# Designing a minibinder against a DUF4286 domain-containing protein

The target was a DUF4286 domain-containing protein from Apibacter.

Target sequence: MIIYSESFHVEYLVEKEWMIWVKNTLIPEIYKVQKFTKVIFSKVISHTDESGCTYSLQYYTNSKKDLEDYYNNHSDKFARLLFDKFGTKILSFKTELELIESFEF

Starting binder sequence: SIDEDAILAYGEAMTANQFKNVRRAERQLGLSKEQARAYSKKNNRHFLKFLISQLRLAYPGVSPERVDELIEEAVERAKRAQ

Computed backbone of the complex, before any changes:
Amino acid sequence: MIIYSESFHVEYLVEKEWMIWVKNTLIPEIYKVQKFTKVIFSKVISHTDESGCTYSLQYYTNSKKDLEDYYNNHSDKFARLLFDKFGTKILSFKTELELIESFEF
Amino acid sequence: SIDEDAILAYGEAMTANQFKNVRRAERQLGLSKEQARAYSKKNNRHFLKFLISQLRLAYPGVSPERVDELIEEAVERAKRAQ
């Protein structure tokens, strides 16, 4: 299982609008792609700066192949949707993680 | 020190990944050369602020100023590897 982790610098002026857009537009559209089994939406609490704060979207996918198919066939749409609406007021940086194991306590 | 080596290695790896991701984003958005330069400058600035803040928290035994120096070096190494 692969976790596609995307971190977003979010300018304060667009924060509320962006959070609404994530929940009402982005997540439903990501669901329709049918490449992801789970998405976790979180706020980074250990870092802010004068212009904004940081959020995380962690997308769970079954395989590296499914993630590559997302990149090749779907990701351009989402990148353009975000940029067309918010420009550079929302900027992202990304990592890819392999899930080794999860533990419930 | 071991901590300084870790900061440098991690910083270089994360910066190299950032350069790759920014280049991908620029292609996805179809940016002009001037737009791409402005986009990468702003995106990389916020990435580096975030990276430095997290490394300062993770390595409290290394002075904040020293973390900044090590990340500056890591960025230069990542640029040379491009």
């Amino acid at each position: 299982m692969i976790i596609y982790s995307e971190s977003f610098h979010v300018e304060y002026l667009v924060e509320k609008e962006w959070m609404i857009w994530v929940k009402n537009t982005l997540i439903p559209e990501i669901y329709k792609v049918q490449k992801f089994t789970k998405v976790i939406f979180s706020k980074v609490i250990s870092h802010t700066d004068e212009s904004g704060c940081t959020y995380s979207l962690q997308y769970y996918t079954n395989s590296k192949k499914d993630l590559e198919d997302y990149y090749n066939n779907h990701s351009d749409k989402f990148a353009r949707l975000l940029f067309d609406k918010f420009g550079t007021k929302i900027l992202s940086f990304k990592t890819e993680l392999e899930l080794i194991e999860s533990f419930e306590f | 020190s071991i901590d300084e080596d870790a900061i440098l290695a991690y910083g270089e790896a994360m910066t190299a990944n950032q350069f790759k991701n920014v280049r991908r984003a620029e292609r996805q958005l179809g940016l002009s050369k001037e737009q791409a330069r402005a986009y990468s400058k702003k995106n990389n600035r916020h990435f580096l602020k975030f990276l430095i803040s997290q490394l300062r928290l993770a390595y409290p035994g290394v002075s904040p100023e020293r973390v900044d120096e090590l990340i500056e070096e890591a960025v230069e190494r990542a640029k040379r590897a491009q």

Nothing was measured in a lab: every structure and every effect came from a computational prediction of the interface.

## Helix 1 and the target's polar surface

Round 1 made the mutation Q28H in the binder's first helix, which was predicted to impair binding. The glutamine had hydrogen-bonded to target S75 and D76 and rested against D76 and A79. Histidine kept only the D76 contacts, perhaps because its rigid ring could not span the same stretch of target helix. The starting design remained the current lead.

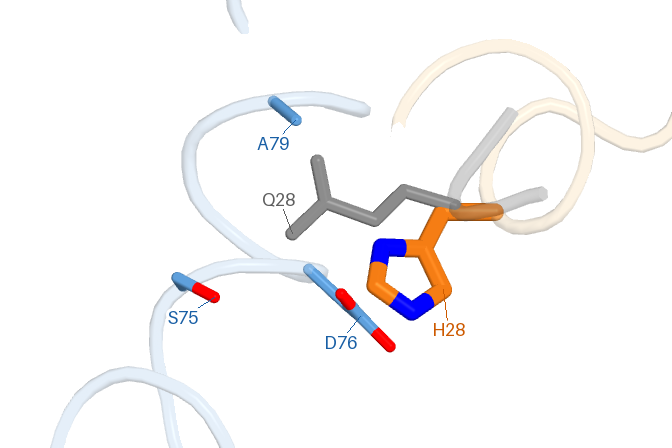
Q28H beside target S75, D76 and A79, with the old side chain in gray, the new one in orange and target residues in blue. These views use one predicted model apiece and draw its polar contacts as dashes; the text counts only contacts that most of the models share.

In round 2, N21H, also in helix 1, came out ahead in the prediction and became the current lead. Asparagine had hydrogen-bonded to the backbone of target K94. Histidine instead lay against K94 and bonded to target E96, suggesting that this strand suited a ring offering both a flat surface and a polar nitrogen.

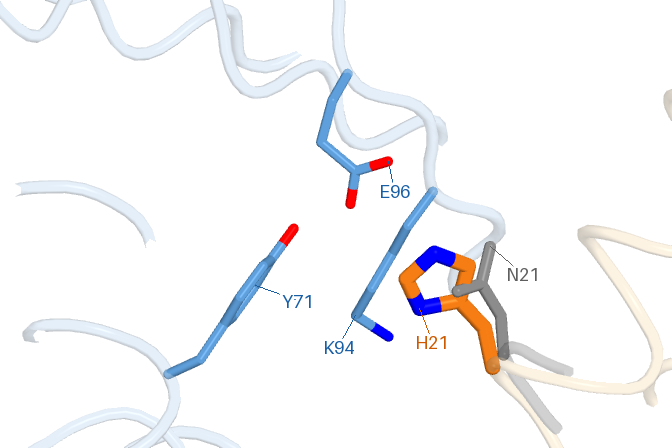
N21H with target Y71, K94 and E96.

Round 3 tried Q18H, a turn earlier in the helix, and predicted binding was essentially unchanged. Glutamine had only grazed target F93, and histidine only grazed S92 and F93. Binder H21 gained contact with target Y71, while binder Y39 lost target L91. The mutation was not kept.

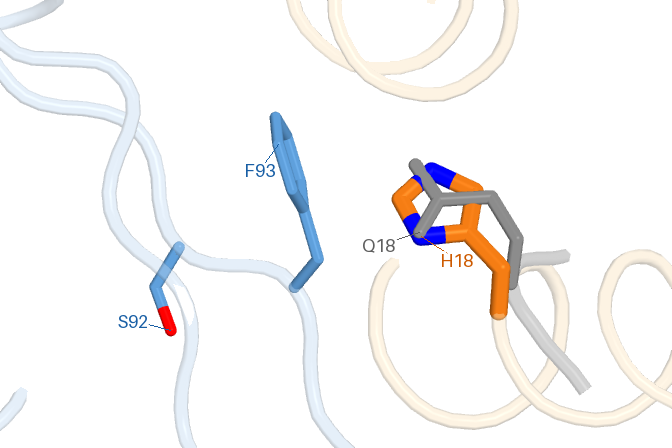
Q18H with target S92 and F93.

Q28I, in round 4, underperformed in silico and was dropped. Isoleucine still touched target D76, but its nonpolar side chain could not bond to S75 or D76. Binder R24 gained a salt bridge to D76, while binder H21 lost its bond to target E96. As in round 1, the missing S75 bond was a plausible cause.

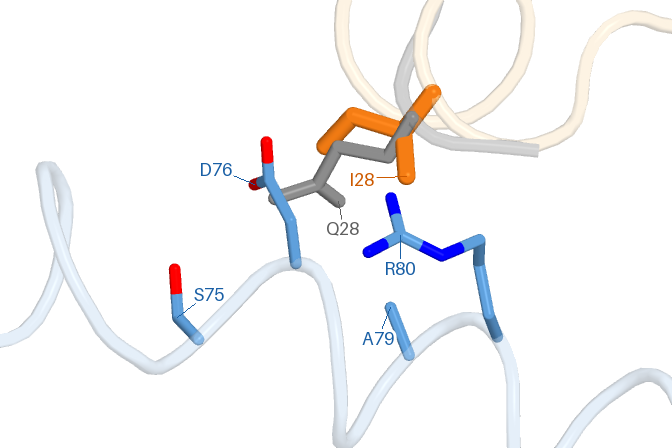
Q28I with target S75, D76, A79 and R80.

## The target's strands and neighboring loops

Round 5 introduced Q54K in helix 2, with no appreciable effect on predicted binding. Glutamine had hydrogen-bonded to S46 in a target loop, whereas lysine found no lasting partner. That bond apparently contributed little, and the current lead stayed as it was.

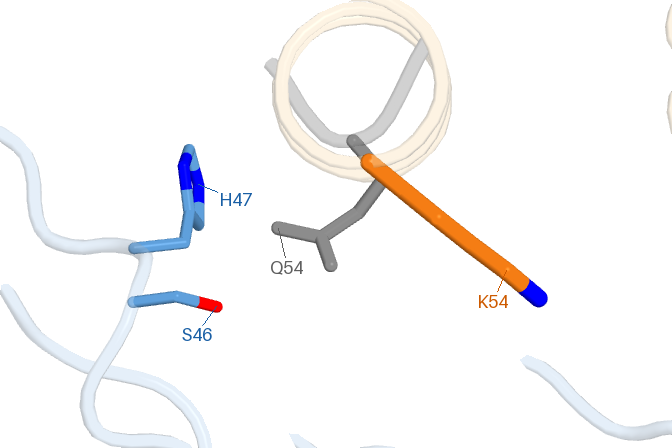
Q54K with target S46 and H47.

In round 6, A25E in helix 1 was predicted to improve binding and was carried forward. Alanine had made no stable contact with the target, but the longer, negatively charged glutamate formed a salt bridge with target K94. This charge pairing probably drove the gain, although binder Y39 also picked up target T88, and binder N43 reached target F93.

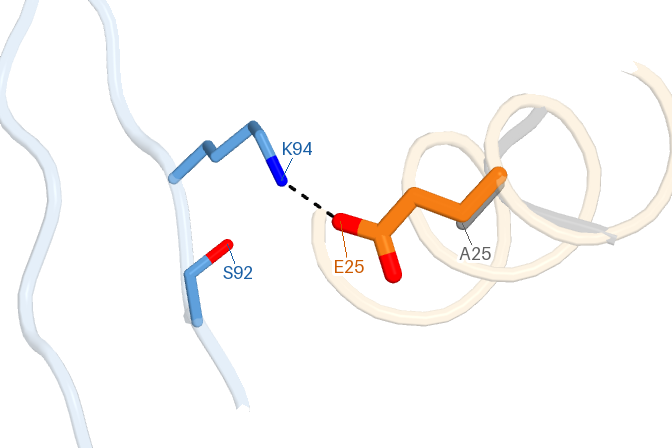
A25E with target S92 and K94.

Round 7 changed the same position with E25V and came out far behind in the prediction. Valine made no lasting target contact, so the K94 salt bridge vanished. Binder H21 also traded its bond to target E96 for bonds to S92, and binder Y39 lost target F83. These shifts, and valine's weak preference for helices, may have added to the cost. E25 stayed.

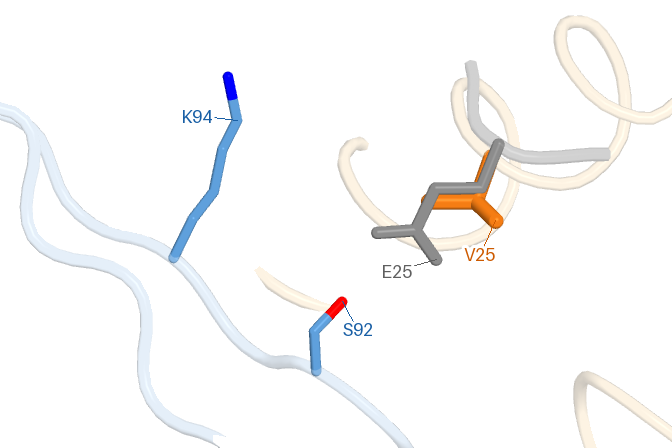
E25V with target S92 and K94.

Round 8 combined K42I and S53V in helix 2, and the pair was predicted to impair binding severely. Binder K42 had formed a salt bridge with target E11, hydrogen-bonded to the side chain and backbone of T88, and leaned on T88 and L91. Isoleucine retained only nonpolar contact with T88. Valine still touched target H47 but lacked serine's hydrogen bond to it. Lost polar pairing was the likely cause, though the cost could not be divided between the mutations. Neither was kept.

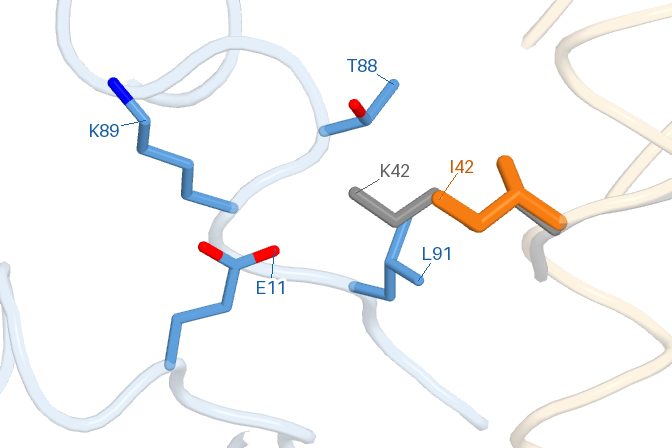
K42I with target E11, T88, K89 and L91.

Round 9 repeated Q18H, which this time outperformed the current lead in silico and was adopted. Where glutamine had skimmed target F93, histidine now settled against that aromatic ring. Binder N17 gained a hydrogen bond to target E96 and binder H46 reached target L91, though binder Y39 lost L91. Only A25E distinguished this design from that of round 3, so the glutamate may have positioned helix 1 to let the rings meet.

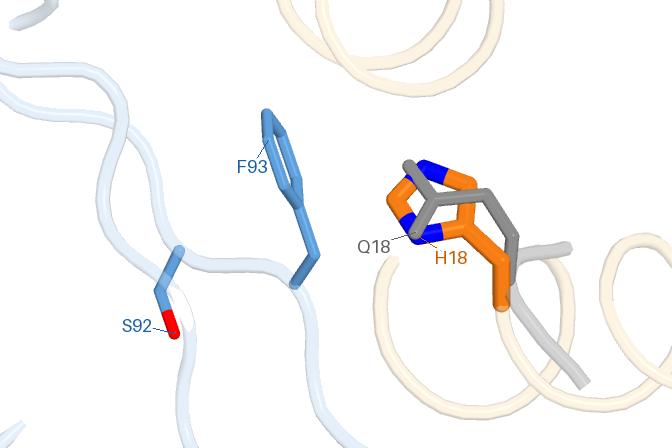
Q18H with target S92 and F93.

## Helix 3 and the binding face of helices 1 and 2

A81Q, near the end of helix 3, left the prediction about level in round 10. Neither alanine nor glutamine held any contact with the target, consistent with a position outside the interface. The mutation was not retained.

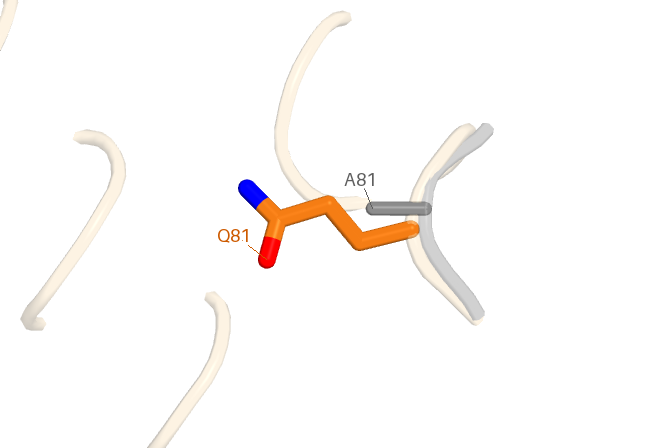
A81Q, with no target residue near enough to be drawn.

Round 11 paired H21N with E25L in helix 1 and underperformed by a wide margin in silico. Asparagine touched target K94 and bonded to its backbone, but gave up histidine's contacts with target Y71 and E96. Leucine only brushed target A79 and could not replace the K94 salt bridge. Both losses fitted earlier rounds, but their shares could not be separated. The current lead kept H21 and E25.

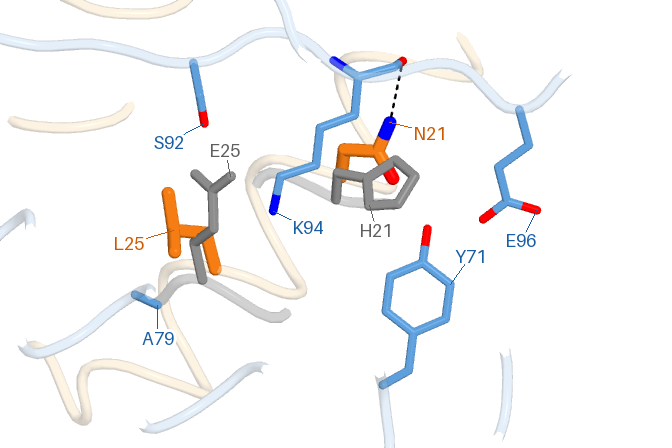
H21N and E25L with target Y71, A79, S92, K94 and E96.

In round 12, Q28W came out behind in the prediction and was discarded. Tryptophan covered target S75, D76 and A79, and the binder backbone kept its hydrogen bond to target R80. The side-chain bonds to S75 and D76 were gone, however, suggesting that a larger surface was no substitute for glutamine's amide.

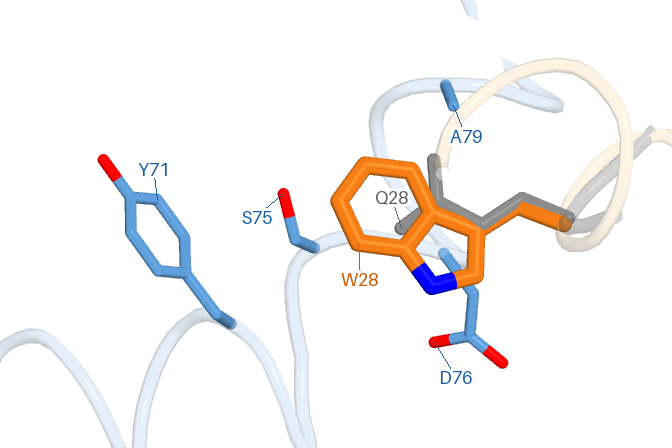
Q28W with target Y71, S75, D76 and A79.

Round 13 made N43E in helix 2, which was predicted to impair binding greatly. Like asparagine, glutamate touched target L91 and bonded to the backbone of S92, but it no longer reached F93. Binder H18 also lost target F93, and binder H46 lost target L91. A longer, charged side chain may have been hard to accommodate beside these hydrophobic residues. N43 was retained.

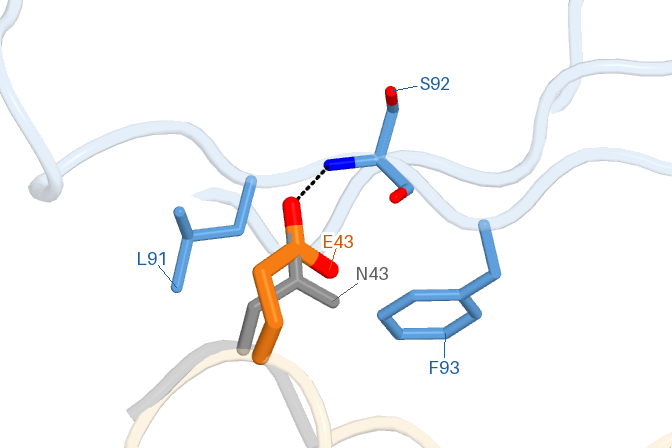
N43E with target L91, S92 and F93.

## The target's helix, sheet and S46 loop

Round 14 brought L29I in helix 1 together with R66K in helix 3, and predicted binding held about steady. Isoleucine preserved leucine's contacts with target A79 and F83 but not R80, and neither residue at binder position 66 engaged the target. Binder Q28 lost its hydrogen bond to target D76 without evident cost, hinting that this bond was dispensable. The current lead was unchanged.

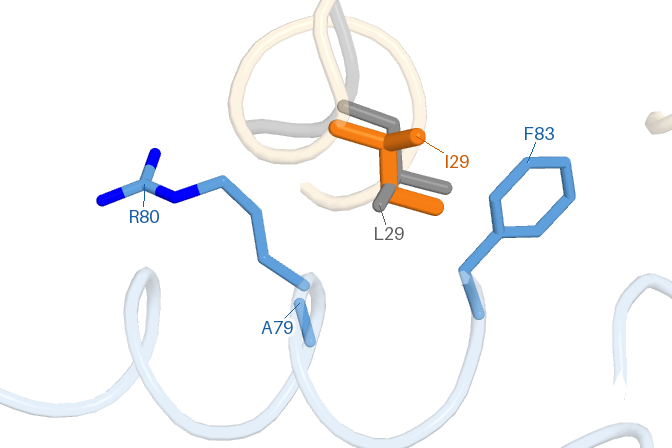
L29I with target A79, R80 and F83.

L57I, in helix 2, made no real difference in silico in round 15 and was not kept. Both isomers only skimmed target S46, so changing the branching had little to act on.

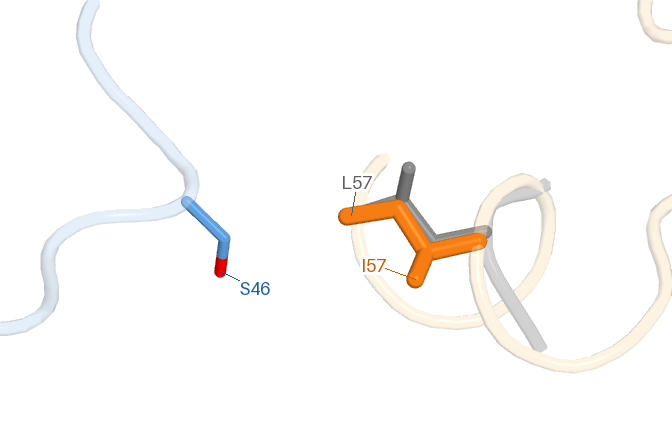
L57I with target S46.

In round 16, the prediction put E25S behind the current lead, and it was dropped. Short, uncharged serine scarcely reached target K94, with which glutamate had formed a salt bridge. Binder N17 also lost its bond to target E96, and binder F50 lost target F93. Taken with the alanine, valine and leucine variants, this suggested that the position needed charge and reach, beyond simple polarity.

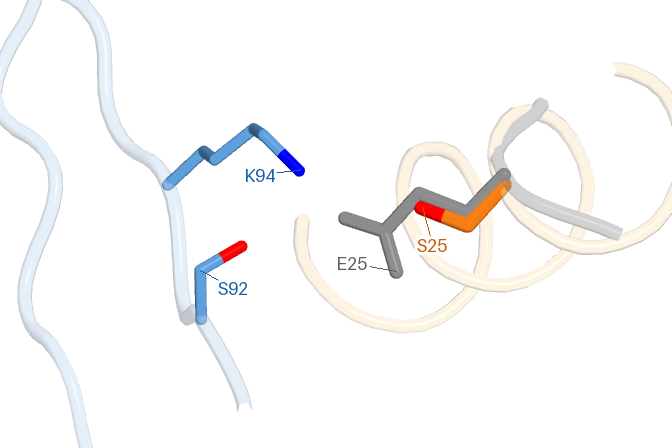
E25S with target S92 and K94.

Round 17 combined H18L and Q28H in helix 1 and fell far behind in the prediction. Leucine only grazed target F93, where the histidine ring had rested. At position 28, histidine kept contact with target D76 and the backbone bond to R80, but lost A79 and the bonds to S75 and D76. Binder N17 and H21 also lost target E96 and Y71, respectively. Q28H had been unfavorable alone in an earlier background, but the share due to H18L was not isolated. Neither was adopted.

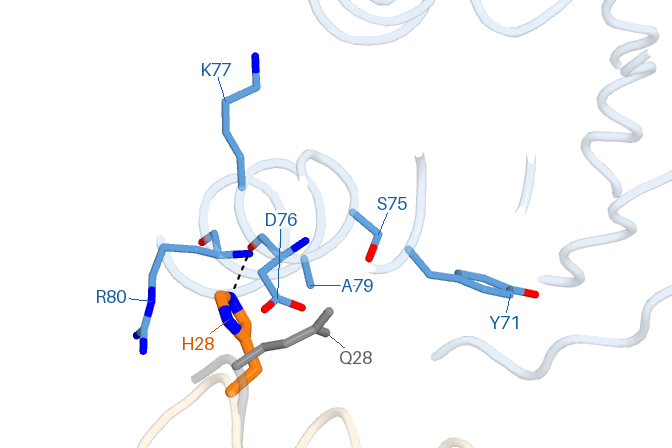
Q28H with target Y71, S75, D76, K77, A79 and R80.

In round 18, M14E and L29I, both in helix 1, together outperformed the current lead in silico and were carried forward. Methionine had lain against target T95, whereas glutamate hydrogen-bonded to it, a natural pairing of carboxylate and hydroxyl. Isoleucine again held target A79 and F83 without R80. Binder F50 gained target S7, while binder N17 and Q28 lost their bonds to the target K94 backbone and D76, respectively. This round alone could not assign the credit.

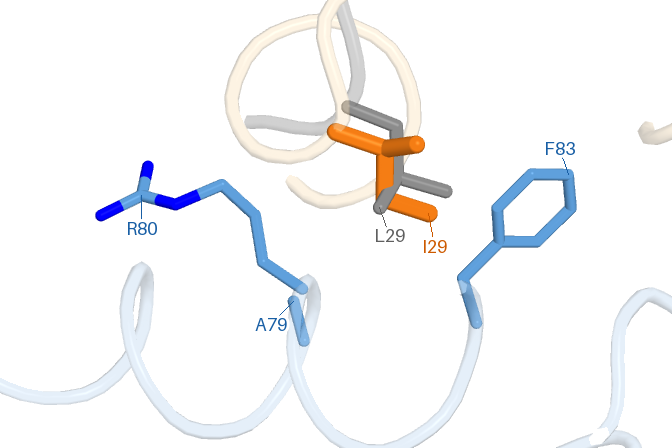
L29I with target A79, R80 and F83.

Round 19 tested the reversion I29L, and predicted binding stayed about the same. Leucine regained target R80 alongside A79 and F83, while binder L31 lost F83. Because the advantage survived without isoleucine, M14E was the likely source of the previous gain. The current lead kept I29.

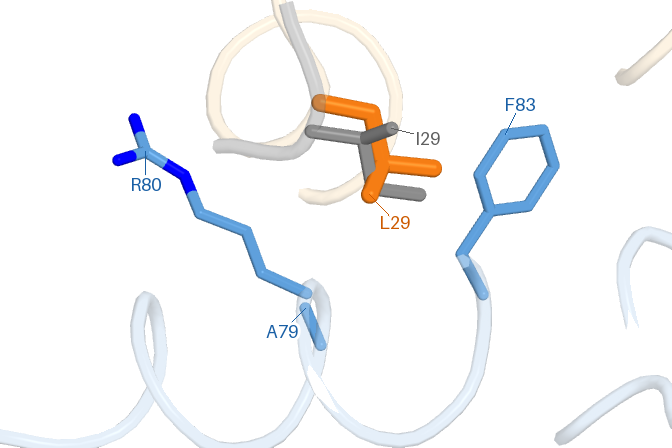
I29L with target A79, R80 and F83.

## The interface as a whole

The best design overall came from round 18 and carried M14E, Q18H, N21H, A25E and L29I. It came out far ahead of the starting design in the prediction, with a confidently modelled interface.

Final binder sequence: SIDEDAILAYGEAETANHFKHVRREERQIGLSKEQARAYSKKNNRHFLKFLISQLRLAYPGVSPERVDELIEEAVERAKRAQ

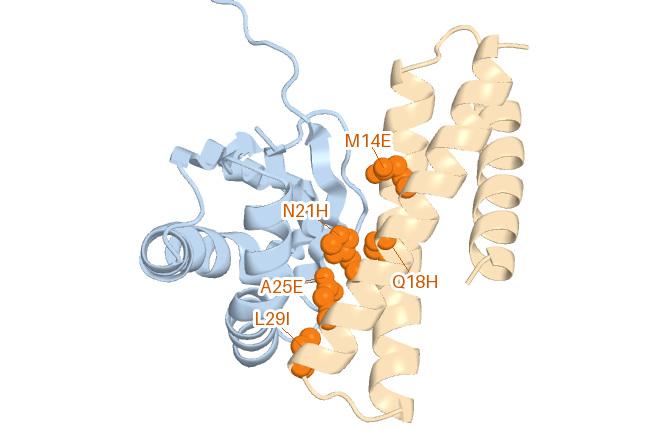
The whole final complex, with the target in pale blue, the binder in pale orange and side chains that differ from the start as orange spheres.

The predictions favored a binder matched to the target strand from L91 to E96. On helix 1, that meant glutamate at 25 for target K94, histidine at 21 for K94 and E96, and probably glutamate at 14 for T95. Histidine at 18, against target F93, helped only once E25 was present. On helix 2, neutral N43 was preferred beside target L91 and F93, as was keeping K42 and S53 together for their polar contacts with target E11, T88 and H47. Binder F47 and F50 also covered F93, but were never varied.

Against the target helix, the predictions favored glutamine at 28, apparently for its bond to S75, and accepted either leucine or isoleucine at 29 beside A79 and F83. They disfavored the uncharged residues tried at 25, rings or a nonpolar side chain at 28, glutamate at 43, and making 42 and 53 hydrophobic together. The mutations tried at binder positions 54, 57, 66 and 81 brought no evident predicted benefit.